User: The target is a DUF4325 domain-containing protein from Methanosarcinaceae, possibly just one domain of it: MGGTIKIKAVETAGGSCCIALGDGQKVYDRIAEAFLENRKVELSFAEAGDLTPAFLNAAVGQLYGSFPEEFIRRNLVFTDIGPGDEIILRRVSERAKCYFENADHYRKVVREVMGGEDE

The starting design is a 64-residue minibinder: KPHYSEFIQYILLYYKLLILYKNGKSVSEAEKISFKEAEKALNEYSDLTDDELIKIARELKASQ

The predicted pose of the binder on its target:
Amino acid sequence: MGGTIKIKAVETAGGSCCIALGDGQKVYDRIAEAFLENRKVELSFAEAGDLTPAFLNAAVGQLYGSFPEEFIRRNLVFTDIGPGDEIILRRVSERAKCYFENADHYRKVVREVMGGEDE
Amino acid sequence: KPHYSEFIQYILLYYKLLILYKNGKSVSEAEKISFKEAEKALNEYSDLTDDELIKIARELKASQ
């Protein structure tokens, strides 16, 4: 087993709740940094309170755009997560995979609706 | 505003369209909705599926 880094979400978010996109972005940055150093990551939600979809989309959802799904599955484990939050995390992860597998479709719908140009 | 990935920007945009739809507003007003408002909607309406969000976006366009 390669070296595993434990990231405590509450500490990474700067002692604030794991609520906002910005909190999630900080966690994403730490996970991505570890992945680029070929480290496995344990992401702990100890003492985090209830998680939000915004936080999880930023922290975890964005990973599916930067790393292959198989790599994430092998190198990221979640601990100290409650059953309600686990449901949200699973939904967020599935939606992120769908977005990155079908990104052109989602972009096309937005362009149709907004009537806008790329650029 | 913070620089978020394209993924986050598109998710928030779908929730901006939801806000416009619920308030009877035009698509042209999307730029008036803050990222904080869109973030709040993402948390509040997280049970909507992608298909439902797309349907709402298309219904909003159809009503223009």
């Amino acid at each position: 087993m390669g070296g595993t880094i434990k990231i405590k979400a509450v500490e990474t978010a700067g002692g604030s709740c794991c609520i906002a996109l910005g909190d999630g972005q900080k966690v994403y940055d730490r996970i991505a940094e570890a992945f680029l150093e070929n480290r496995k990551v344990e992401l702990s939600f100890a003492e985090a309170g209830d998680l939000t979809p915004a936080f999880l989309n930023a922290a975890v959802g964005q990973l599916y755009g930067s790393f292959p799904e198989e790599f994430i599955r092998r190198n990221l484990v979640f601990t100290d997560i409650g059953p309600g939050d686990e449901i949200i995390l699973r939904r967020v992860s599935e939606r992120a995979k769908c977005y990155f597998e079908n990104a052109d479709h989602y972009r096309k719908v937005v362009r149709e609706v907004m009537g806008g140009e790329d650029e | 505003k913070p620089h978020y990935s394209e993924f986050i920007q598109y998710i928030l945009l779908y929730y901006k369209l939801l806000i416009l739809y619920k308030n009877g507003k035009s698509v042209s007003e999307a730029e008036k909705i803050s990222f904080k408002e869109a973030e709040k909607a993402l948390n509040e309406y997280s049970d909507l599926t992608d298909d439902e969000l797309i349907k709402i976006a298309r219904e909003l366009k159809a009503s223009q």

Where do they meet?

Expert: The site is mostly helical. The binder's first and second helices cover target L21, A54 and their neighbours, with binder F7 lying against target N57, G61, Q62, A96, Y99 and F100. The first and third helices meet the target stretch from Y106 to V113. All structures and binding outcomes here are computed predictions, not measurements.

User: Is binding predicted to be tighter or looser after L to F at position 17?

Expert: Neither, really. In the first helix, binder L17 touches target V113. The larger ring also reaches M114, but binder A57 loses its contact with V113, so the changes may offset each other. The starting design stays.

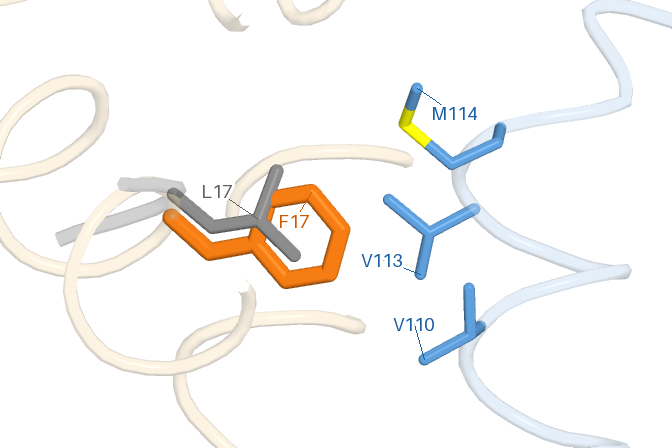
L to F at position 17 near target V110, V113 and M114, with the old side chain gray, the new one orange and target residues blue. Each close-up shows one of several predicted models, with close polar atoms joined by dashes; a bond that most other predictions lack is treated as absent in the text.

User: Should A to V at position 30 with R to Y at position 58 be considered a gain-of-binding variant?

Expert: Yes, it is predicted to gain binding. In a binder loop, V30 rests on target M114, which alanine only grazes. In the third helix, Y58 replaces arginine's salt bridge to target E112 with a hydrogen bond and lies against V109 and V113. Both mutations plausibly help cover this nonpolar patch, though their shares are unknown. This becomes the best design so far.

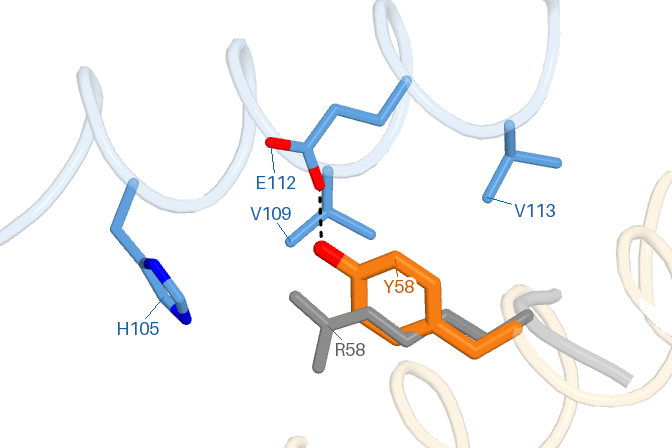
R to Y at position 58, with target H105, V109, E112 and V113.

User: What happens to binding with E to K at position 39?

Expert: It likely goes down sharply. Binder E39, in the second helix, hydrogen-bonds to the backbone of target L21 and touches L21 and A54. Lysine keeps only the nonpolar contact with L21. A carboxylate can accept a hydrogen bond from a backbone NH and lysine cannot, which may explain the drop. E39 stays.

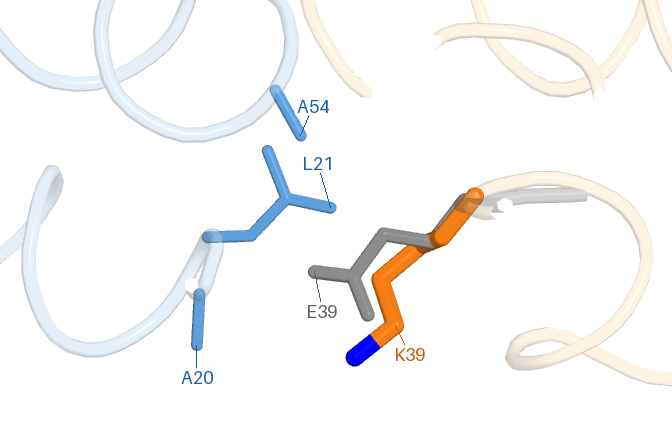
E to K at position 39, with target A20, L21 and A54.

User: Is the variant with E to Y at position 39 and K to Q at position 61 a poorer binder than the best design so far?

Expert: Yes, a much poorer one in the prediction. Binder Y39 still touches target L21 and A54 but lacks the backbone hydrogen bond. In the third helix, Q61 keeps lysine's contact with target V113 and adds hydrogen bonds to the E112 and V113 backbone. The missing bond at 39 is again a suspect, although binder Y10 also loses contact with target R107 and V110. Neither mutation is kept.

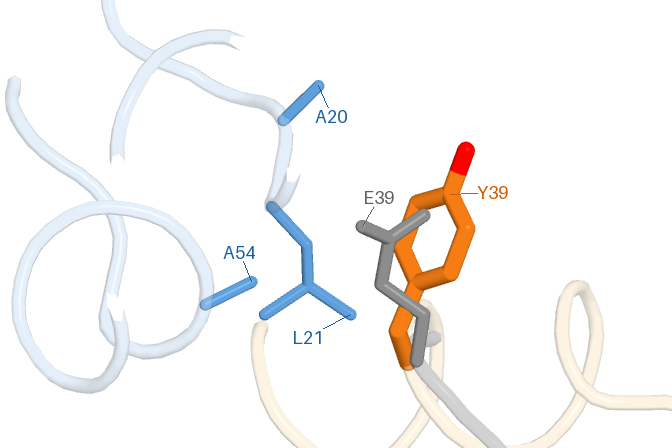
E to Y at position 39, with target A20, L21 and A54.

User: Imagine the best design so far with only I to M at position 54. How would its affinity compare?

Expert: The predicted affinity is comparable. In the third helix, both side chains lie against target Y106 and V109, and methionine also reaches H105. Either nonpolar residue seems adequate, and I54 stays.

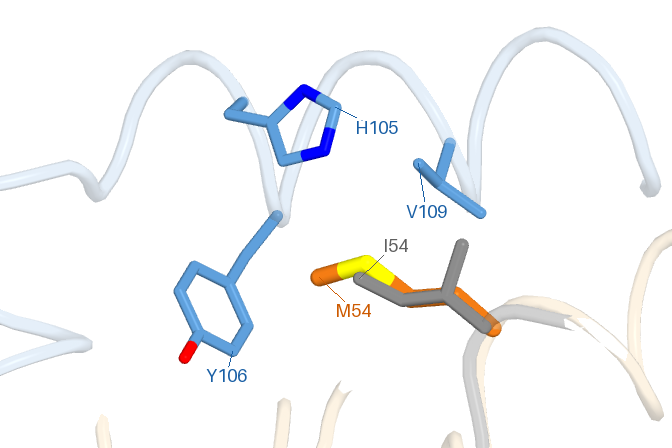
I to M at position 54, with target H105, Y106 and V109.

User: Does E to D at position 39 with N to Q at position 43 make the binder stick better?

Expert: No, modelled binding is far worse. Binder D39 keeps the charge but loses the L21 backbone bond and the A54 contact. One turn along, N43 touches target P53 and hydrogen-bonds to the A54 backbone, whereas Q43 only touches T52. One side chain shortens and the other lengthens, suggesting that these bonds depend on precise reach. Both mutations are dropped.

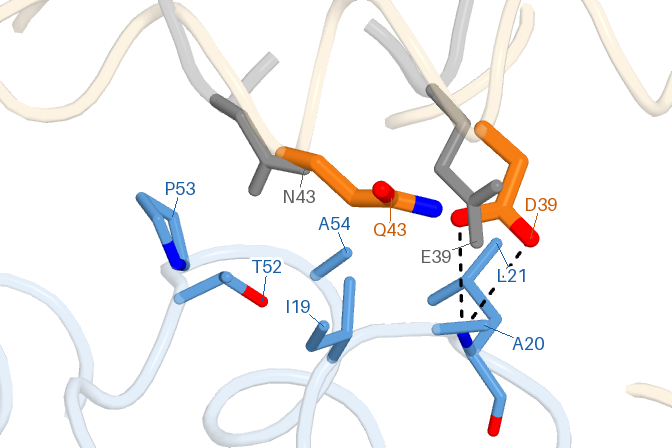
E to D at position 39 and N to Q at position 43, with target I19, A20, L21, T52, P53 and A54.

User: Tighter or looser after Y to D at position 10 and L to I at position 17?

Expert: Predicted binding is about the same. Binder Y10, in the first helix, lies against target Y99, Y106, R107 and V110. Aspartate gives up Y106 and V110 but hydrogen-bonds to Y99 and forms a salt bridge with R107. I17 touches target M114, where leucine now only grazes V113. The new contacts may compensate for the lost ring. The best design so far is unchanged.

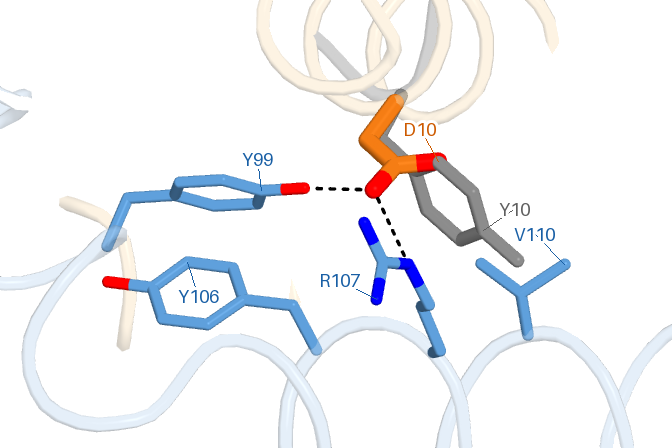
Y to D at position 10, with target Y99, Y106, R107 and V110.

User: Does F to Q at position 35 with L to R at position 42 count as a gain-of-binding variant?

Expert: No, it is predicted to lose a great deal. In the second helix, binder F35 rests on target L21 and binder L42 on target A54. Glutamine hardly reaches L21, and arginine leaves A54 for a salt bridge with the target's D50. That bridge apparently cannot replace the nonpolar cover. F35 and L42 stay.

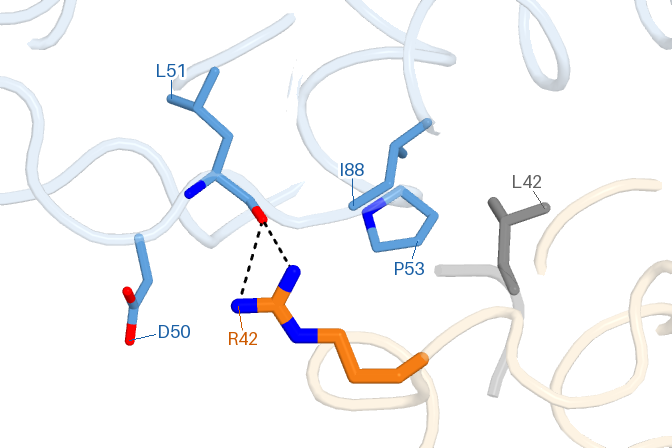
L to R at position 42, with the old binder laid onto the new pose and target D50, L51, P53 and I88 drawn.

User: What happens to binding with L to F at position 53 and K to E at position 61?

Expert: It is expected to fall steeply. In the third helix, binder L53 grazes target R95, while F53 has no lasting target contact. E61 largely loses lysine's contact with target V113 and puts a negative charge near E112, which may be unfavorable. Binder Y14 also loses its hydrogen bond to the target Y106 backbone. The cause cannot be pinned on either mutation, and neither is kept.

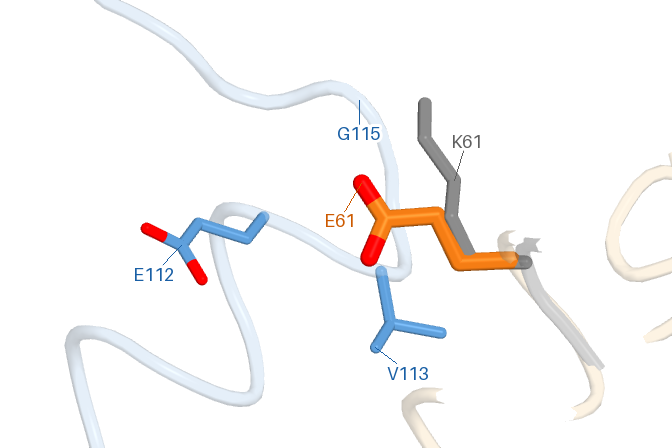
K to E at position 61, with target E112, V113 and G115.

User: Is the variant with I to H at position 11 and L to W at position 53 a poorer binder?

Expert: Yes, it is predicted to be poorer. In the first helix, H11 only brushes target N57, as isoleucine does. W53 makes fuller contact with target R95, while binder E39 loses contact with target A54. These shifts do not clearly explain the decline. Both mutations are dropped.

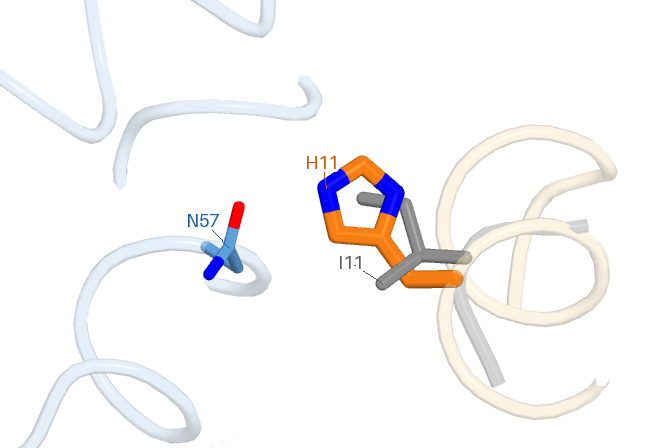
I to H at position 11, with target N57.

User: Suppose the only changes are I to M at position 8 and E to R at position 39. How would affinity compare?

Expert: Computed affinity is much lower. Binder I8, in the first helix, sits against target L21, N57, A58 and Q62, and methionine loses Q62. R39 touches L21 and A54 without the backbone bond, and binder L12 and F35 come away from L21. A poorer fit around L21 is a plausible cause, so I8 and E39 stay.

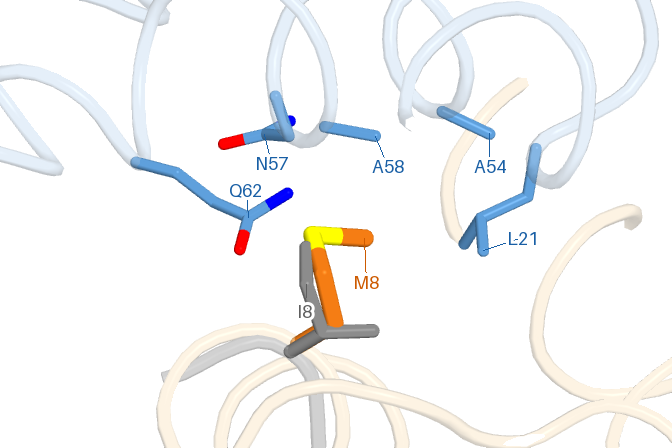
I to M at position 8, with target L21, A54, N57, A58 and Q62.

User: With V30 and Y58 now in place, does L to F at position 17 make the binder stick better?

Expert: Yes, it improves predicted binding. Leucine only grazes target V113 in this design, while phenylalanine covers V113 and M114. Binder Y58 also settles against target E112, though binder V27 loses M114. The same mutation is neutral in the starting design, so its value seems to depend on the surrounding residues. F17 joins the best design so far.

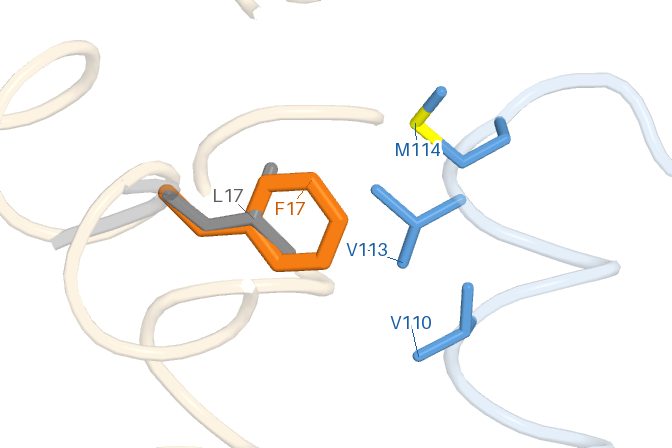
L to F at position 17 in the binder carrying V30 and Y58, with target V110, V113 and M114.

User: Tighter or looser after F to I at position 17?

Expert: Looser, in the prediction. Isoleucine keeps target M114 but loses V113. Binder V27 and A57 gain contacts on this patch, yet apparently cannot substitute for a ring spanning both residues. F17 stays.

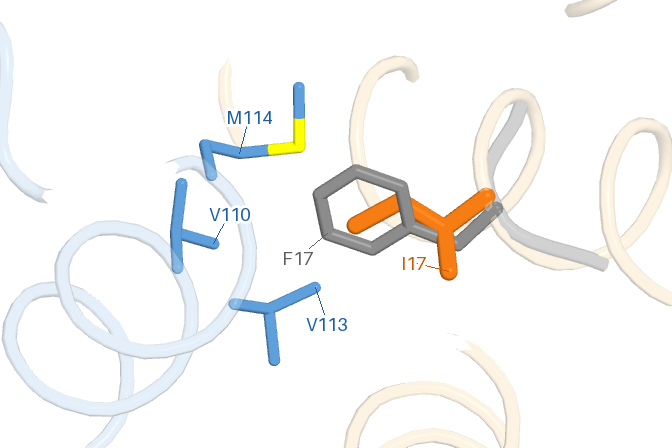
F to I at position 17, with target V110, V113 and M114.

User: Should E to L at position 6 with Y to V at position 58 be considered a gain-of-binding variant?

Expert: No, it loses modelled binding. Binder E6, in the first helix, has a salt bridge to target R107 and a hydrogen bond to Y99, and leucine makes neither. V58 scarcely reaches target V109 and V113 and cannot hydrogen-bond to E112. Either loss could be responsible, and neither mutation is kept.

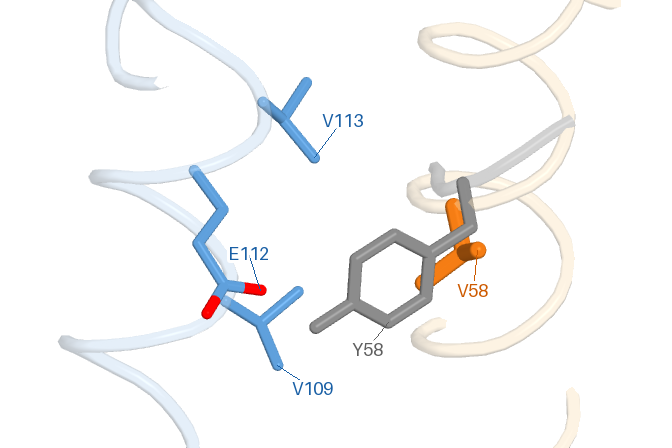
Y to V at position 58, with target V109, E112 and V113.

User: What happens to binding with S to M at position 5?

Expert: It likely stays put. This binder loop residue keeps its backbone hydrogen bond to target Q62, while trading serine's side-chain bond for methionine's contacts with Q62, G65 and F100. The exchange looks even, and S5 stays.

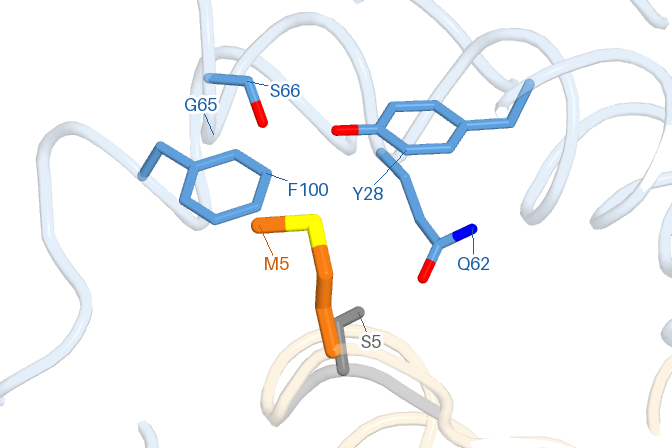
S to M at position 5, with target Y28, Q62, G65, S66 and F100.

User: Is the variant with I to V at position 8 and E to M at position 39 a poorer binder?

Expert: Yes, poorer by prediction. The shorter V8 keeps target L21 and Q62 but loses N57 and A58. M39 retains L21 and A54 but loses A20 and the L21 backbone bond. Both losses may contribute, and both mutations are dropped.

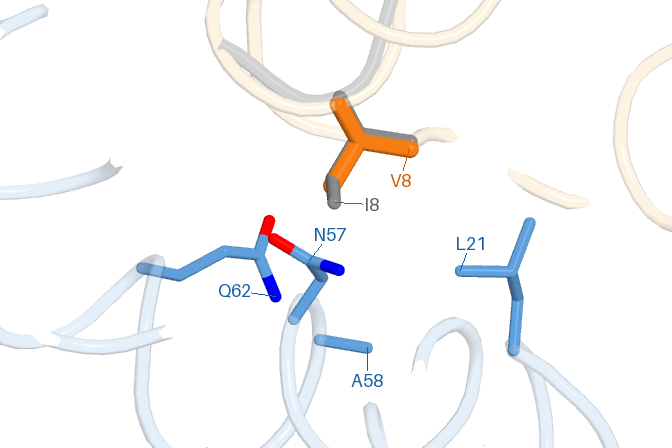
I to V at position 8, with target L21, N57, A58 and Q62.

User: Imagine changing only Y to I at position 10 and Y to L at position 14. How would affinity compare?

Expert: Predicted affinity is higher. Binder I10 keeps tyrosine's contacts with target Y99, Y106, R107 and V110. One turn along, L14 still touches Y106 but gives up the bond to its backbone and the contacts with V109 and V110. Those losses do not explain a gain. Binder Y15 and D50 now press against target R95, so the smaller side chains may let the helices settle differently. The pair is carried forward, with neither credited alone.

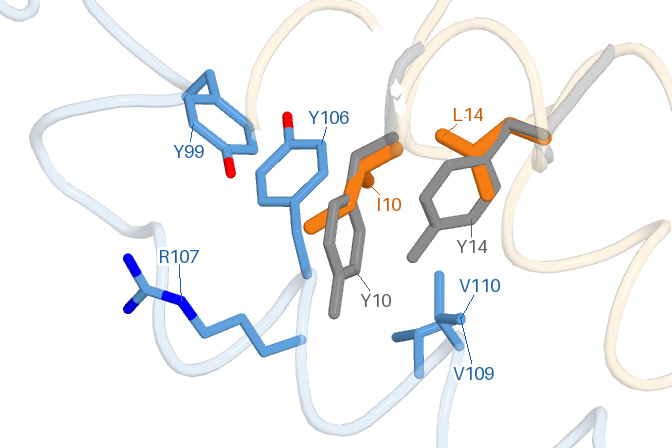
Y to I at position 10 and Y to L at position 14, with target Y99, Y106, R107, V109 and V110.

User: Does D to E at position 47 make the binder stick better?

Expert: No, computed binding stays roughly where it is. Binder D47, in a loop, only skims target R91, and glutamate makes no consistent contact. The position seems peripheral, and D47 stays.

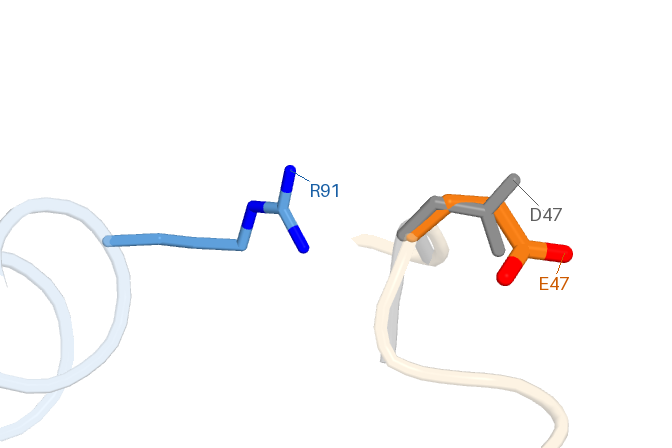
D to E at position 47, with target R91.

User: Tighter or looser after I to P at position 10 and Y to G at position 58?

Expert: Much looser, as modelled. Binder P10 keeps only target Y99, and G58 loses tyrosine's hold on V109, E112 and V113. Proline and glycine also tend to destabilize helices, which may add to the cost. Neither mutation is kept.

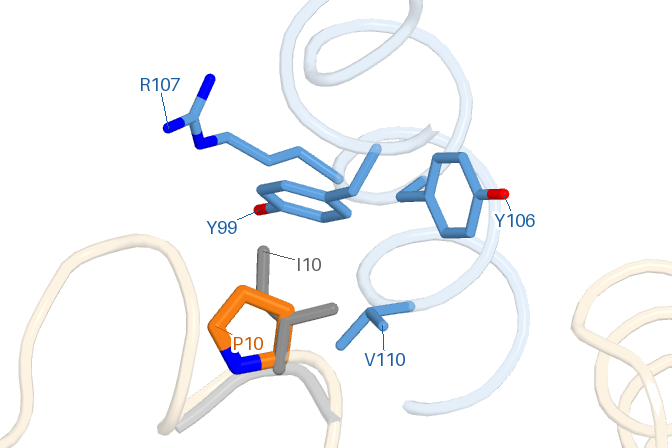
I to P at position 10, with target Y99, Y106, R107 and V110.

User: Which design is best overall?

Expert: It has Y to I at position 10, Y to L at position 14, L to F at position 17, A to V at position 30 and R to Y at position 58. It is predicted to bind far better than the starting design, with a confidently modelled interface.

Its sequence is: KPHYSEFIQIILLLYKFLILYKNGKSVSEVEKISFKEAEKALNEYSDLTDDELIKIAYELKASQ

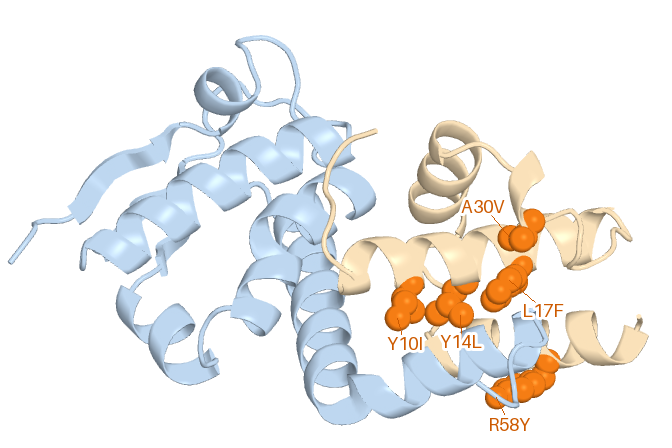
The whole final complex, with the target pale blue, the binder pale orange and the side chains that differ from the start as orange spheres.

User: What does this target want from a binder?

Expert: The predictions favor nonpolar cover over target V109, V113 and M114. Phenylalanine at binder position 17 provides it alongside valine at 30 and tyrosine at 58, which also hydrogen-bonds to E112. Near target Y106, they favor isoleucine at 10 paired with leucine at 14.

Around target L21 and A54, they favor glutamate at binder position 39, apparently for its bond to the L21 backbone. Every variant replacing it fares worse, although only lysine is tried alone. Binder N43 adds another backbone bond, and I8, F35 and L42 supply nonpolar contacts, with evidence from paired mutations only. Binder F7 makes broad contact and binder D50 forms a salt bridge with target R95, but neither is varied.

Positions 5, 47 and 54 tolerate the mutations tried. The predictions argue against replacing E39 and, less directly, against polar residues at 35 and 42, glutamate at 61, small residues at 58 and proline at 10.